The target here is a cyclophilin-like domain-containing protein from Pseudomonadota, and the binder is a nanobody, a single antibody domain that grips mostly with its loops. The structures are computed models, and every effect on binding described below was likewise calculated from interface scores, not measured in an experiment. Residues are numbered straight along each chain, not by an antibody scheme.

Target sequence: MTHLIEISTNQSRHSVTAALRLDLPQDVIDTFLAATEQPLRMAVDHTMSTGDYFLSRGRPPRHPVQAGSQATPFGGVPVLLSRLKAGDVLYSGGNDMSFAYGPHITEPLVARGPVLARVPVEQLDAFWTFGRDVWEASYRKHELSIITVVRKGA

Starting design: QVQLQESGGGLVQAGGSLRLSCAASEHTFSDYAVGWFRQAPGKEREFVAAINWSGSYTYYADSVKGRFTISRDNAKRTQYLQMSSLKPEDTAVYYCAAAAYMFDVSDDSFWEYWGQGTQVTVSS

Folding the sequences together gives this model.
């Protein structure tokens, strides 16, 4: 069974889909499925020093969920940001996600959780434009970007 | 850079069995998921089976469930596809592929490294 998510933002007409990993521990998947029973809306917390990458954070869940940090990444397996591929979508636990929308990620930080999903190659140009529209919103328009993630199919 | 080599292809009678192998030259192979795809002449390449790095997750196309078994021996850096109850429709070039993670296993764009292929011919 293959699960897809749709990723959209108020800042871009370009939305993309991503395929969930099939080989994550079930408790990681179950935590994500609970967070996305309804559309997951997250505010962008972008930094320019990371390159083609941004963090987003949703409202804290009512029931505490162990969220990842650089010291203790959600799901336990460290991933360097500089090793991500364009198209990688990461899950930090709780209502927090991050997005590698292009190939130029230079910051040698540890991600707060695992790669959760990947945007297929035919949508990577759209995903890059999506990420650049979020960047423009943050640094030129000074507008809040909201990322919405919705589960599709299953 | 992972380099993959298939072996074990050949000619077999319908109802027979064949075991394909996929081997890699590098010790990091045990960190990768392995998939098998096949392509008959004039058809699109299609997914057959996949196994993750530890062997704890396996997936099969509906057309091969119950007849094919994927397994791996990480000490030998080798993955196997045991094919049983073979049909003429199983005739194809079989490719092994590797990737760090298993996404949509049927979408060959998620697979990072590919072997050269081995021919399987099932005669009636």

The starting design uses two of its loops, CDR2 and the long CDR3. From CDR2, the side chains of Y57 and Y59 hydrogen-bond to the backbone of the target's L24 and L22, with Y57 also resting on D23. In CDR3, the backbone of M102 pairs with the same target loop. F103 sits deepest, among target residues A19, R21, V115, A117 and R118, with Y101 beside it on R21 and V115. Further along, F110 covers A19, R118 and P120, while E112 forms a salt bridge with K85. One uneasy spot is binder D107, which lies near the target's E122, another negative charge.

What's the binding verdict on F110Y, a swap in CDR3 where the phenylalanine lies against the target's A19, R118 and P120?

Indifferent: the prediction shows no real change, so the working design stays as it is. Y110 keeps all three contacts, and N52 in CDR2 gains one with D23. Tyrosine is phenylalanine plus a hydroxyl, so the aromatic surface probably does the same job.

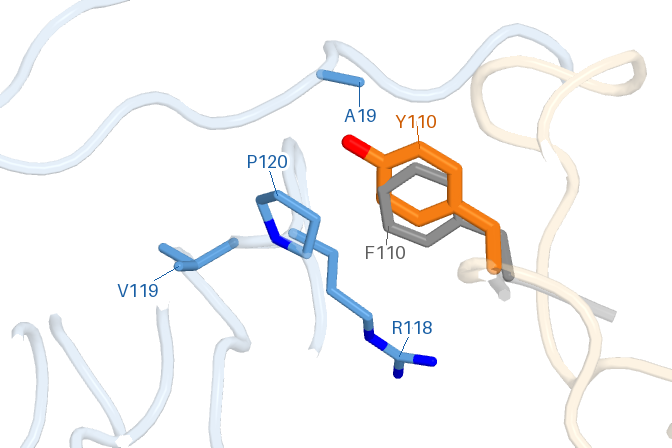
F110Y beside target residues A19, R118, V119 and P120, with the old side chain gray, the new one orange and the target blue. Each close-up shows one of several predicted models, with close polar atoms joined by dashes; only those that persist from model to model count as bonds in the text.

True or false: T58I would cost the binder some of its binding to the target. T58 is in CDR2, between the two tyrosines, and makes no lasting contact of its own.

False; the model predicts a gain, and I58 joins the working design. The contacts don't really say why. I58 doesn't touch the target either, and although N52 now meets D23, the same contact came with F110Y and no gain.

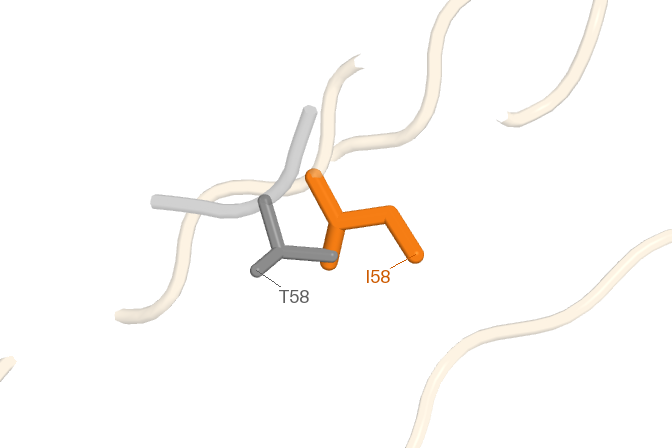
T58I in CDR2, with no target residue close enough to be drawn.

Does F103L help or hurt? The phenylalanine is the CDR3 residue surrounded by target A19, R21, V115, A117 and R118.

It hurts, and badly, according to the prediction. The swap is dropped. The model can't place this variant reliably, so there are no new contacts to read. Leucine is smaller and has no aromatic ring, which may leave this spot poorly filled.

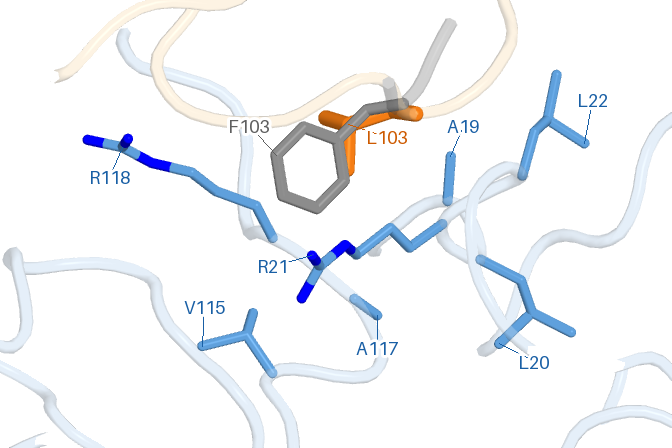
F103L near target residues A19, L20, R21, L22, V115, A117 and R118.

If you tried F103W in the binder, what outcome for binding would you anticipate? The same phenylalanine is replaced, with the same five target neighbors, but this time by a larger aromatic.

A steep decline is predicted, and F103 stays. Again the model finds no dependable placement. Tryptophan keeps the aromatic character, so aromaticity alone is evidently not enough; its extra bulk is the likely problem.

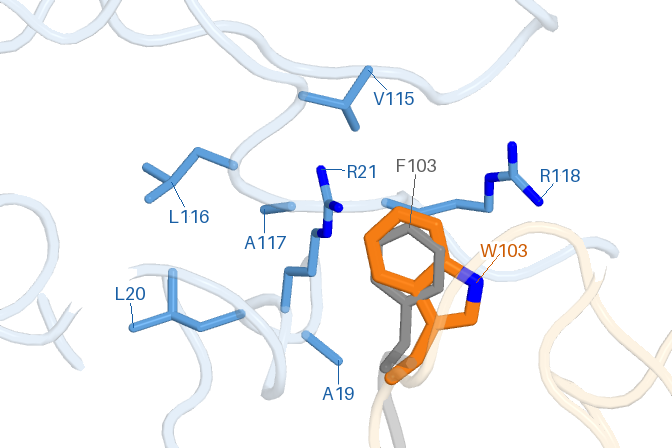
F103W near target residues A19, L20, R21, V115, L116, A117 and R118.

What's the binding verdict on A100D? A100 is early in CDR3 and has no lasting contact with the target, while E112, at the loop's other end, reaches K85 and R118 in the working design.

Favorable: stronger binding is predicted, and D100 is carried forward. The new aspartate forms salt bridges with K85 and R118, while E112 lets go of R118. A negative side chain facing two positive ones is a plausible source of the gain.

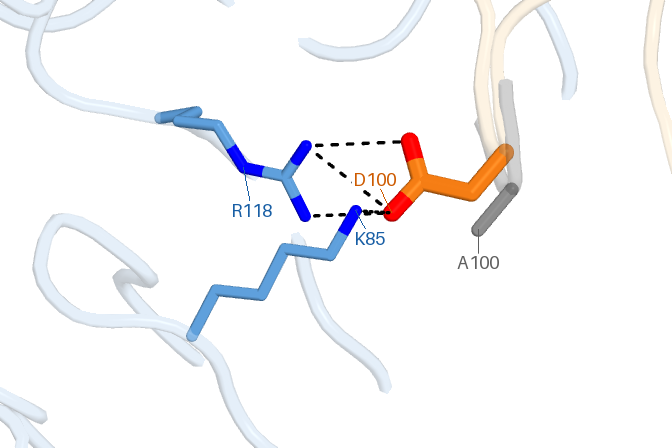
A100D near target residues K85 and R118.

True or false: Y57W would cost the binder some of its binding to the target. Y57, in CDR2, rests on D23 and L24, and its side chain hydrogen-bonds to the backbone of L24.

True, some binding is lost in the prediction, and Y57 is kept. W57 still covers D23 and L24 and even adds P25, but the hydrogen bond is gone. Losing that polar link probably matters more than the extra surface gained.

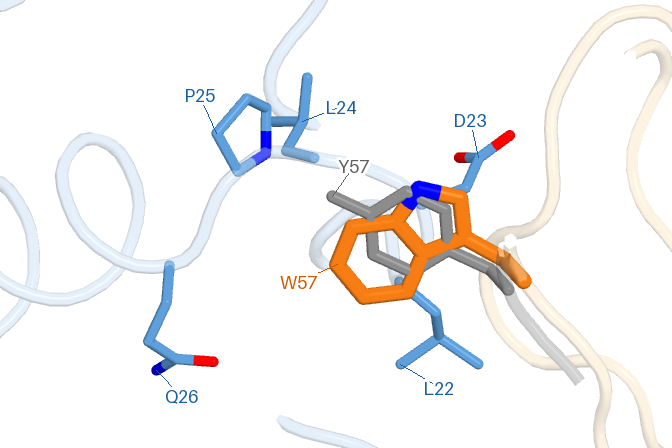
Y57W near target residues L22, D23, L24, P25 and Q26.

Does F103M help or hurt? This swap returns to the buried CDR3 phenylalanine, putting a flexible, unringed side chain among A19, R21, V115, A117 and R118.

It hurts, the model predicts, though less severely than leucine or tryptophan did there. The working design is unchanged. M103 still touches R21, A117 and R118 but loses A19 and V115, so methionine seems to fill the site only in part.

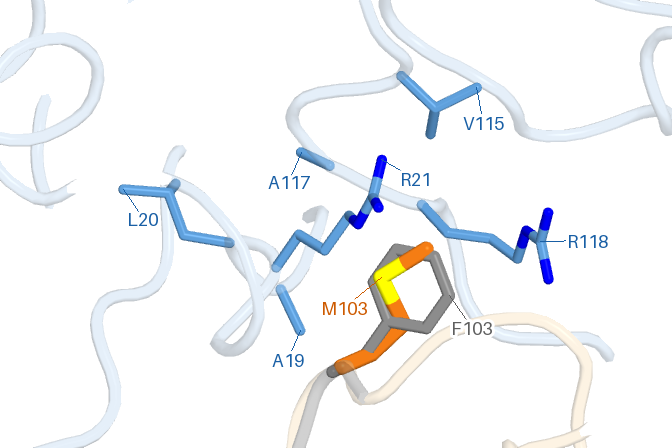
F103M near target residues A19, L20, R21, V115, A117 and R118.

If you tried F110L in the binder, what outcome for binding would you anticipate? F110 is the CDR3 ring lying over the target's A19, R118 and P120.

A decline is predicted, so F110 remains. L110 holds on to P120 alone. Leucine is greasy too, but it lacks the flat aromatic ring that phenylalanine and tyrosine share, and that is probably what A19 and R118 miss.

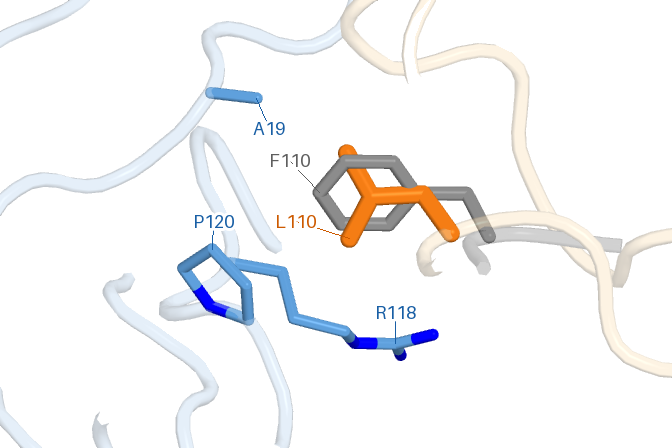
F110L near target residues A19, R118 and P120.

What's the binding verdict on Y59R? This CDR2 tyrosine leans on L22 and hydrogen-bonds through its side chain to that residue's backbone.

Unfavorable: weaker binding is expected, and the swap is not kept. R59 only grazes M1 and L22, and nearby Y57 loses its hydrogen bond to L24 as well. A charged, flexible chain is likely a poor substitute for an aromatic ring against a greasy leucine.

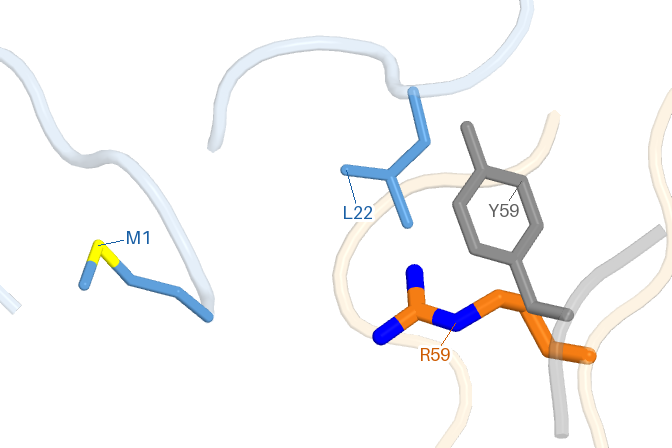
Y59R near target residues M1 and L22.

True or false: F110P would cost the binder some of its binding to the target. The phenylalanine again has A19, R118 and P120 to lose.

True, and the predicted loss is large; the working design keeps F110. The model offers no trustworthy placement for this variant. Proline is small, rigid and not aromatic, so it may both disturb the loop and fail to cover the site.

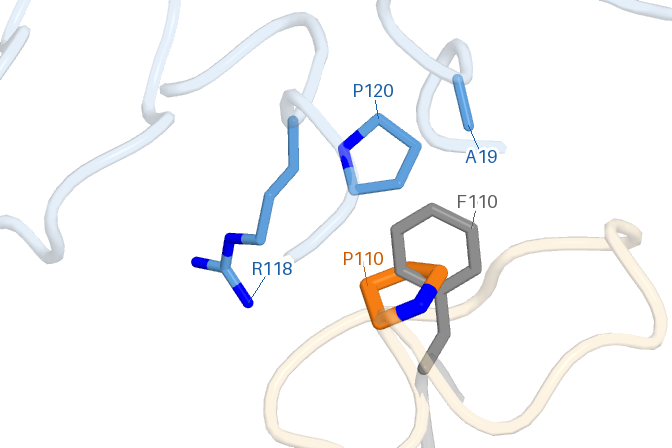
F110P near target residues A19, R118 and P120.

Does M102L help or hurt? M102, in CDR3, touches D23 with its side chain, while its backbone hydrogen-bonds to L22 and D23.

Neither, by the model's reckoning, so M102 stays for now. L102 keeps every one of those contacts, as might be expected when one greasy side chain replaces another and the bonds come from the backbone. Y57 does lose its hydrogen bond to L24, and Y59 its contacts with L22, yet the predicted binding holds level.

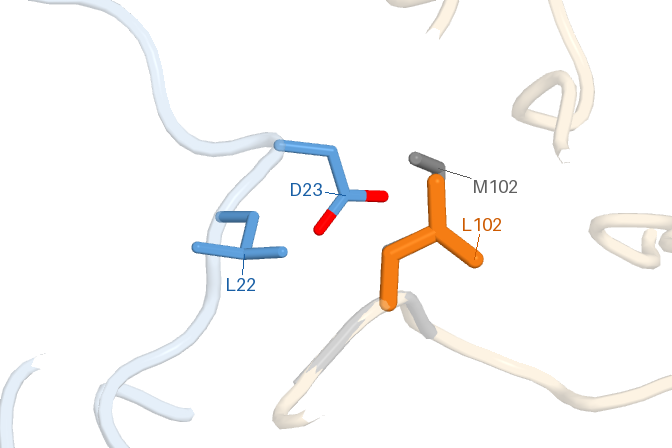
M102L near target residues L22 and D23.

If you tried S56K together with M102L in the binder, what outcome for binding would you anticipate? S56 is in CDR2 and touches nothing on the target; M102 has the contacts just described.

An improvement is predicted, and both swaps enter the working design. L102 again keeps its contacts, and K56 makes none that last. Since M102L alone changed little, the lysine looks like the more likely contributor, but S56K was never tried by itself and the contacts don't explain the gain.

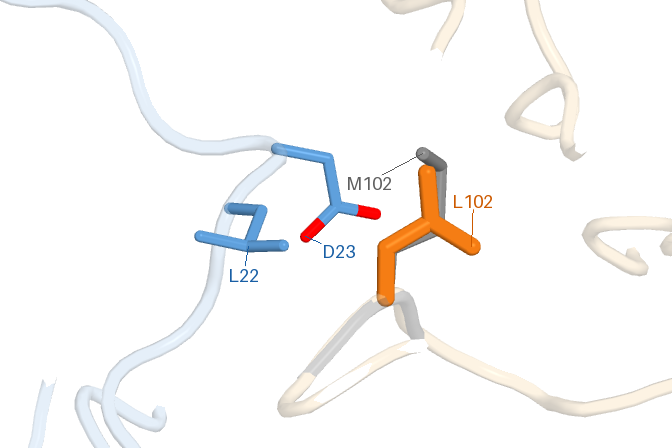
M102L, from the variant that also carries S56K, near target residues L22 and D23.

What's the binding verdict on L102Y? The leucine now at this CDR3 position touches D23, and its backbone bonds to L22 and D23.

Unfavorable: much weaker binding is predicted, and L102 stays. The model can't settle this variant against the target. Tyrosine is bulkier than either leucine or methionine, so crowding is a reasonable guess.

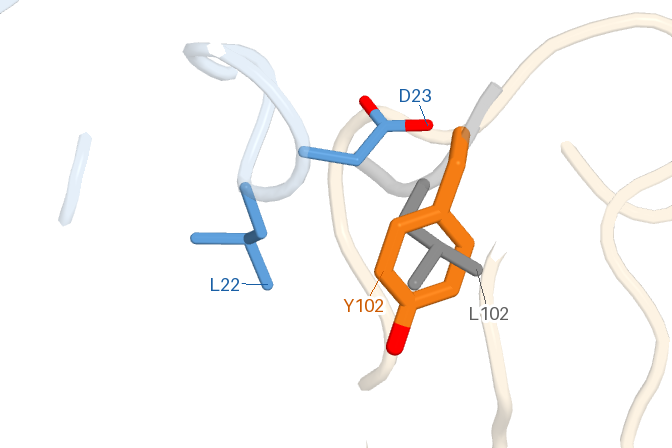
L102Y laid onto the earlier design's pose, near target residues L22 and D23.

True or false: D108T would cost the binder some of its binding to the target. D108 is in CDR3 but has no lasting contact there.

False; binding is predicted to hold about steady, and the working design keeps D108. T108 doesn't reach the target either, so removing the charge appears to matter little here.

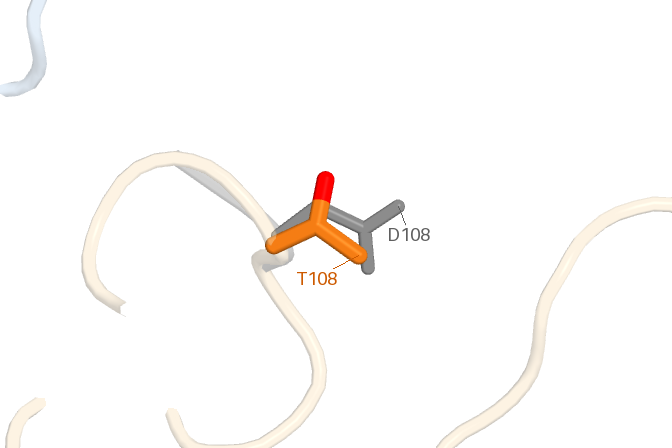
D108T in CDR3, with no target residue close enough to be drawn.

Does F29Y help or hurt? F29 belongs to CDR1, a loop that takes no direct part in this interface.

Neither; the model sees essentially no change, and F29 stays. Y29 is just as far from the target, and the swap only adds a hydroxyl.

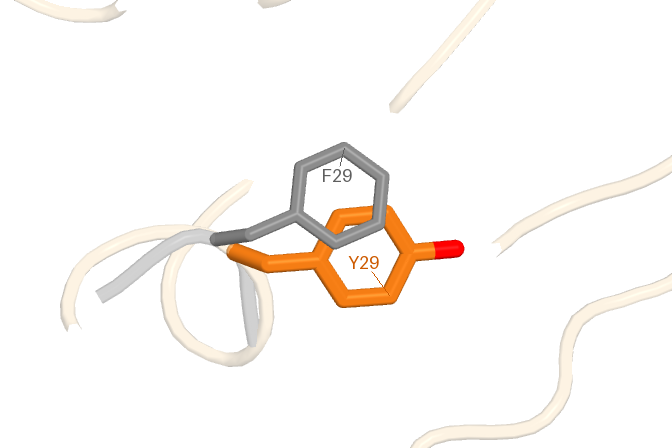
F29Y in CDR1, with no target residue close enough to be drawn.

If you tried N52Y together with F110R in the binder, what outcome for binding would you anticipate? N52, in CDR2, touches D23, and F110 covers A19, R118 and P120.

A severe decline is predicted, and neither swap is kept. The model finds no reliable placement for the pair. R110 would bring a positive charge toward the target's R118, which may contribute, but the two swaps were not separated, so the blame can't be divided.

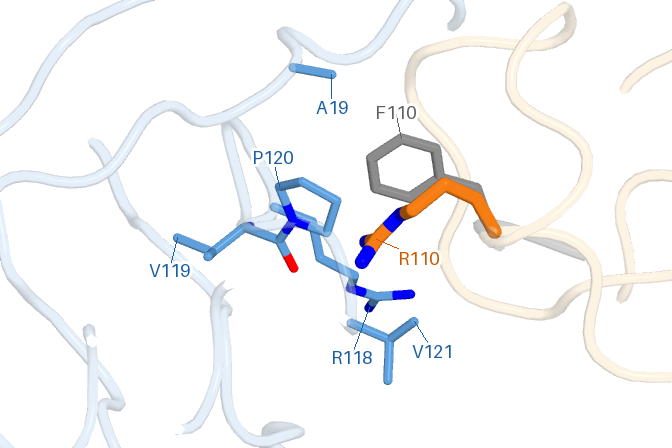
F110R, from the variant that also carries N52Y, laid onto the earlier design's pose near target residues A19, R118, V119, P120 and V121.

The best design overall is therefore the one carrying S56K, T58I, A100D and M102L, and it is predicted to bind far better than the starting design.

Final design: QVQLQESGGGLVQAGGSLRLSCAASEHTFSDYAVGWFRQAPGKEREFVAAINWSGKYIYYADSVKGRFTISRDNAKRTQYLQMSSLKPEDTAVYYCAAADYLFDVSDDSFWEYWGQGTQVTVSS

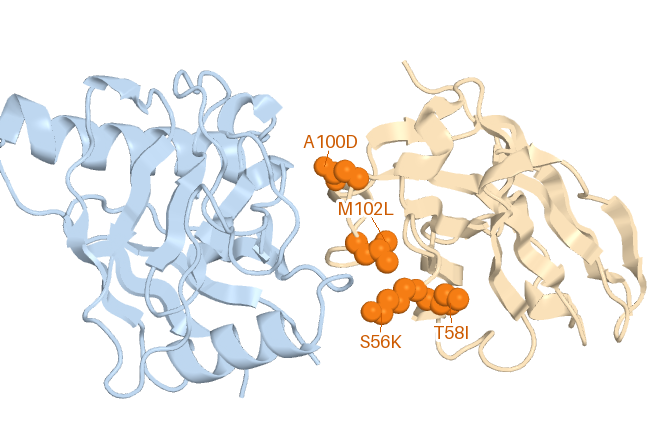
The whole final complex, with the target pale blue, the binder pale orange and the side chains that differ from the start shown as orange spheres.

What does this target want from a binder? The predictions favor phenylalanine at 103, set among A19, R21, A117 and R118; leucine, methionine and tryptophan all did worse. At 110 they favor a flat aromatic, phenylalanine or tyrosine, over A19, R118 and P120, and disfavor leucine and proline. Arginine there also looks risky, though it was tried only alongside N52Y.

Around the loop from L22 to L24, tyrosines at 57 and 59 suit the target by pairing a ring with a hydrogen bond to the backbone. Position 102 accepts leucine or methionine, but not the bulkier tyrosine. Near K85 and R118, negative side chains fit, as D100 and E112 show. By the same logic, D107 beside E122 is a doubtful match, though no swap tested it.

Finally, positions without direct contacts can still count. T58I brought a predicted gain, and S56K may have, for reasons the contacts don't reveal, while the swaps tried at 29 and 108 made little difference.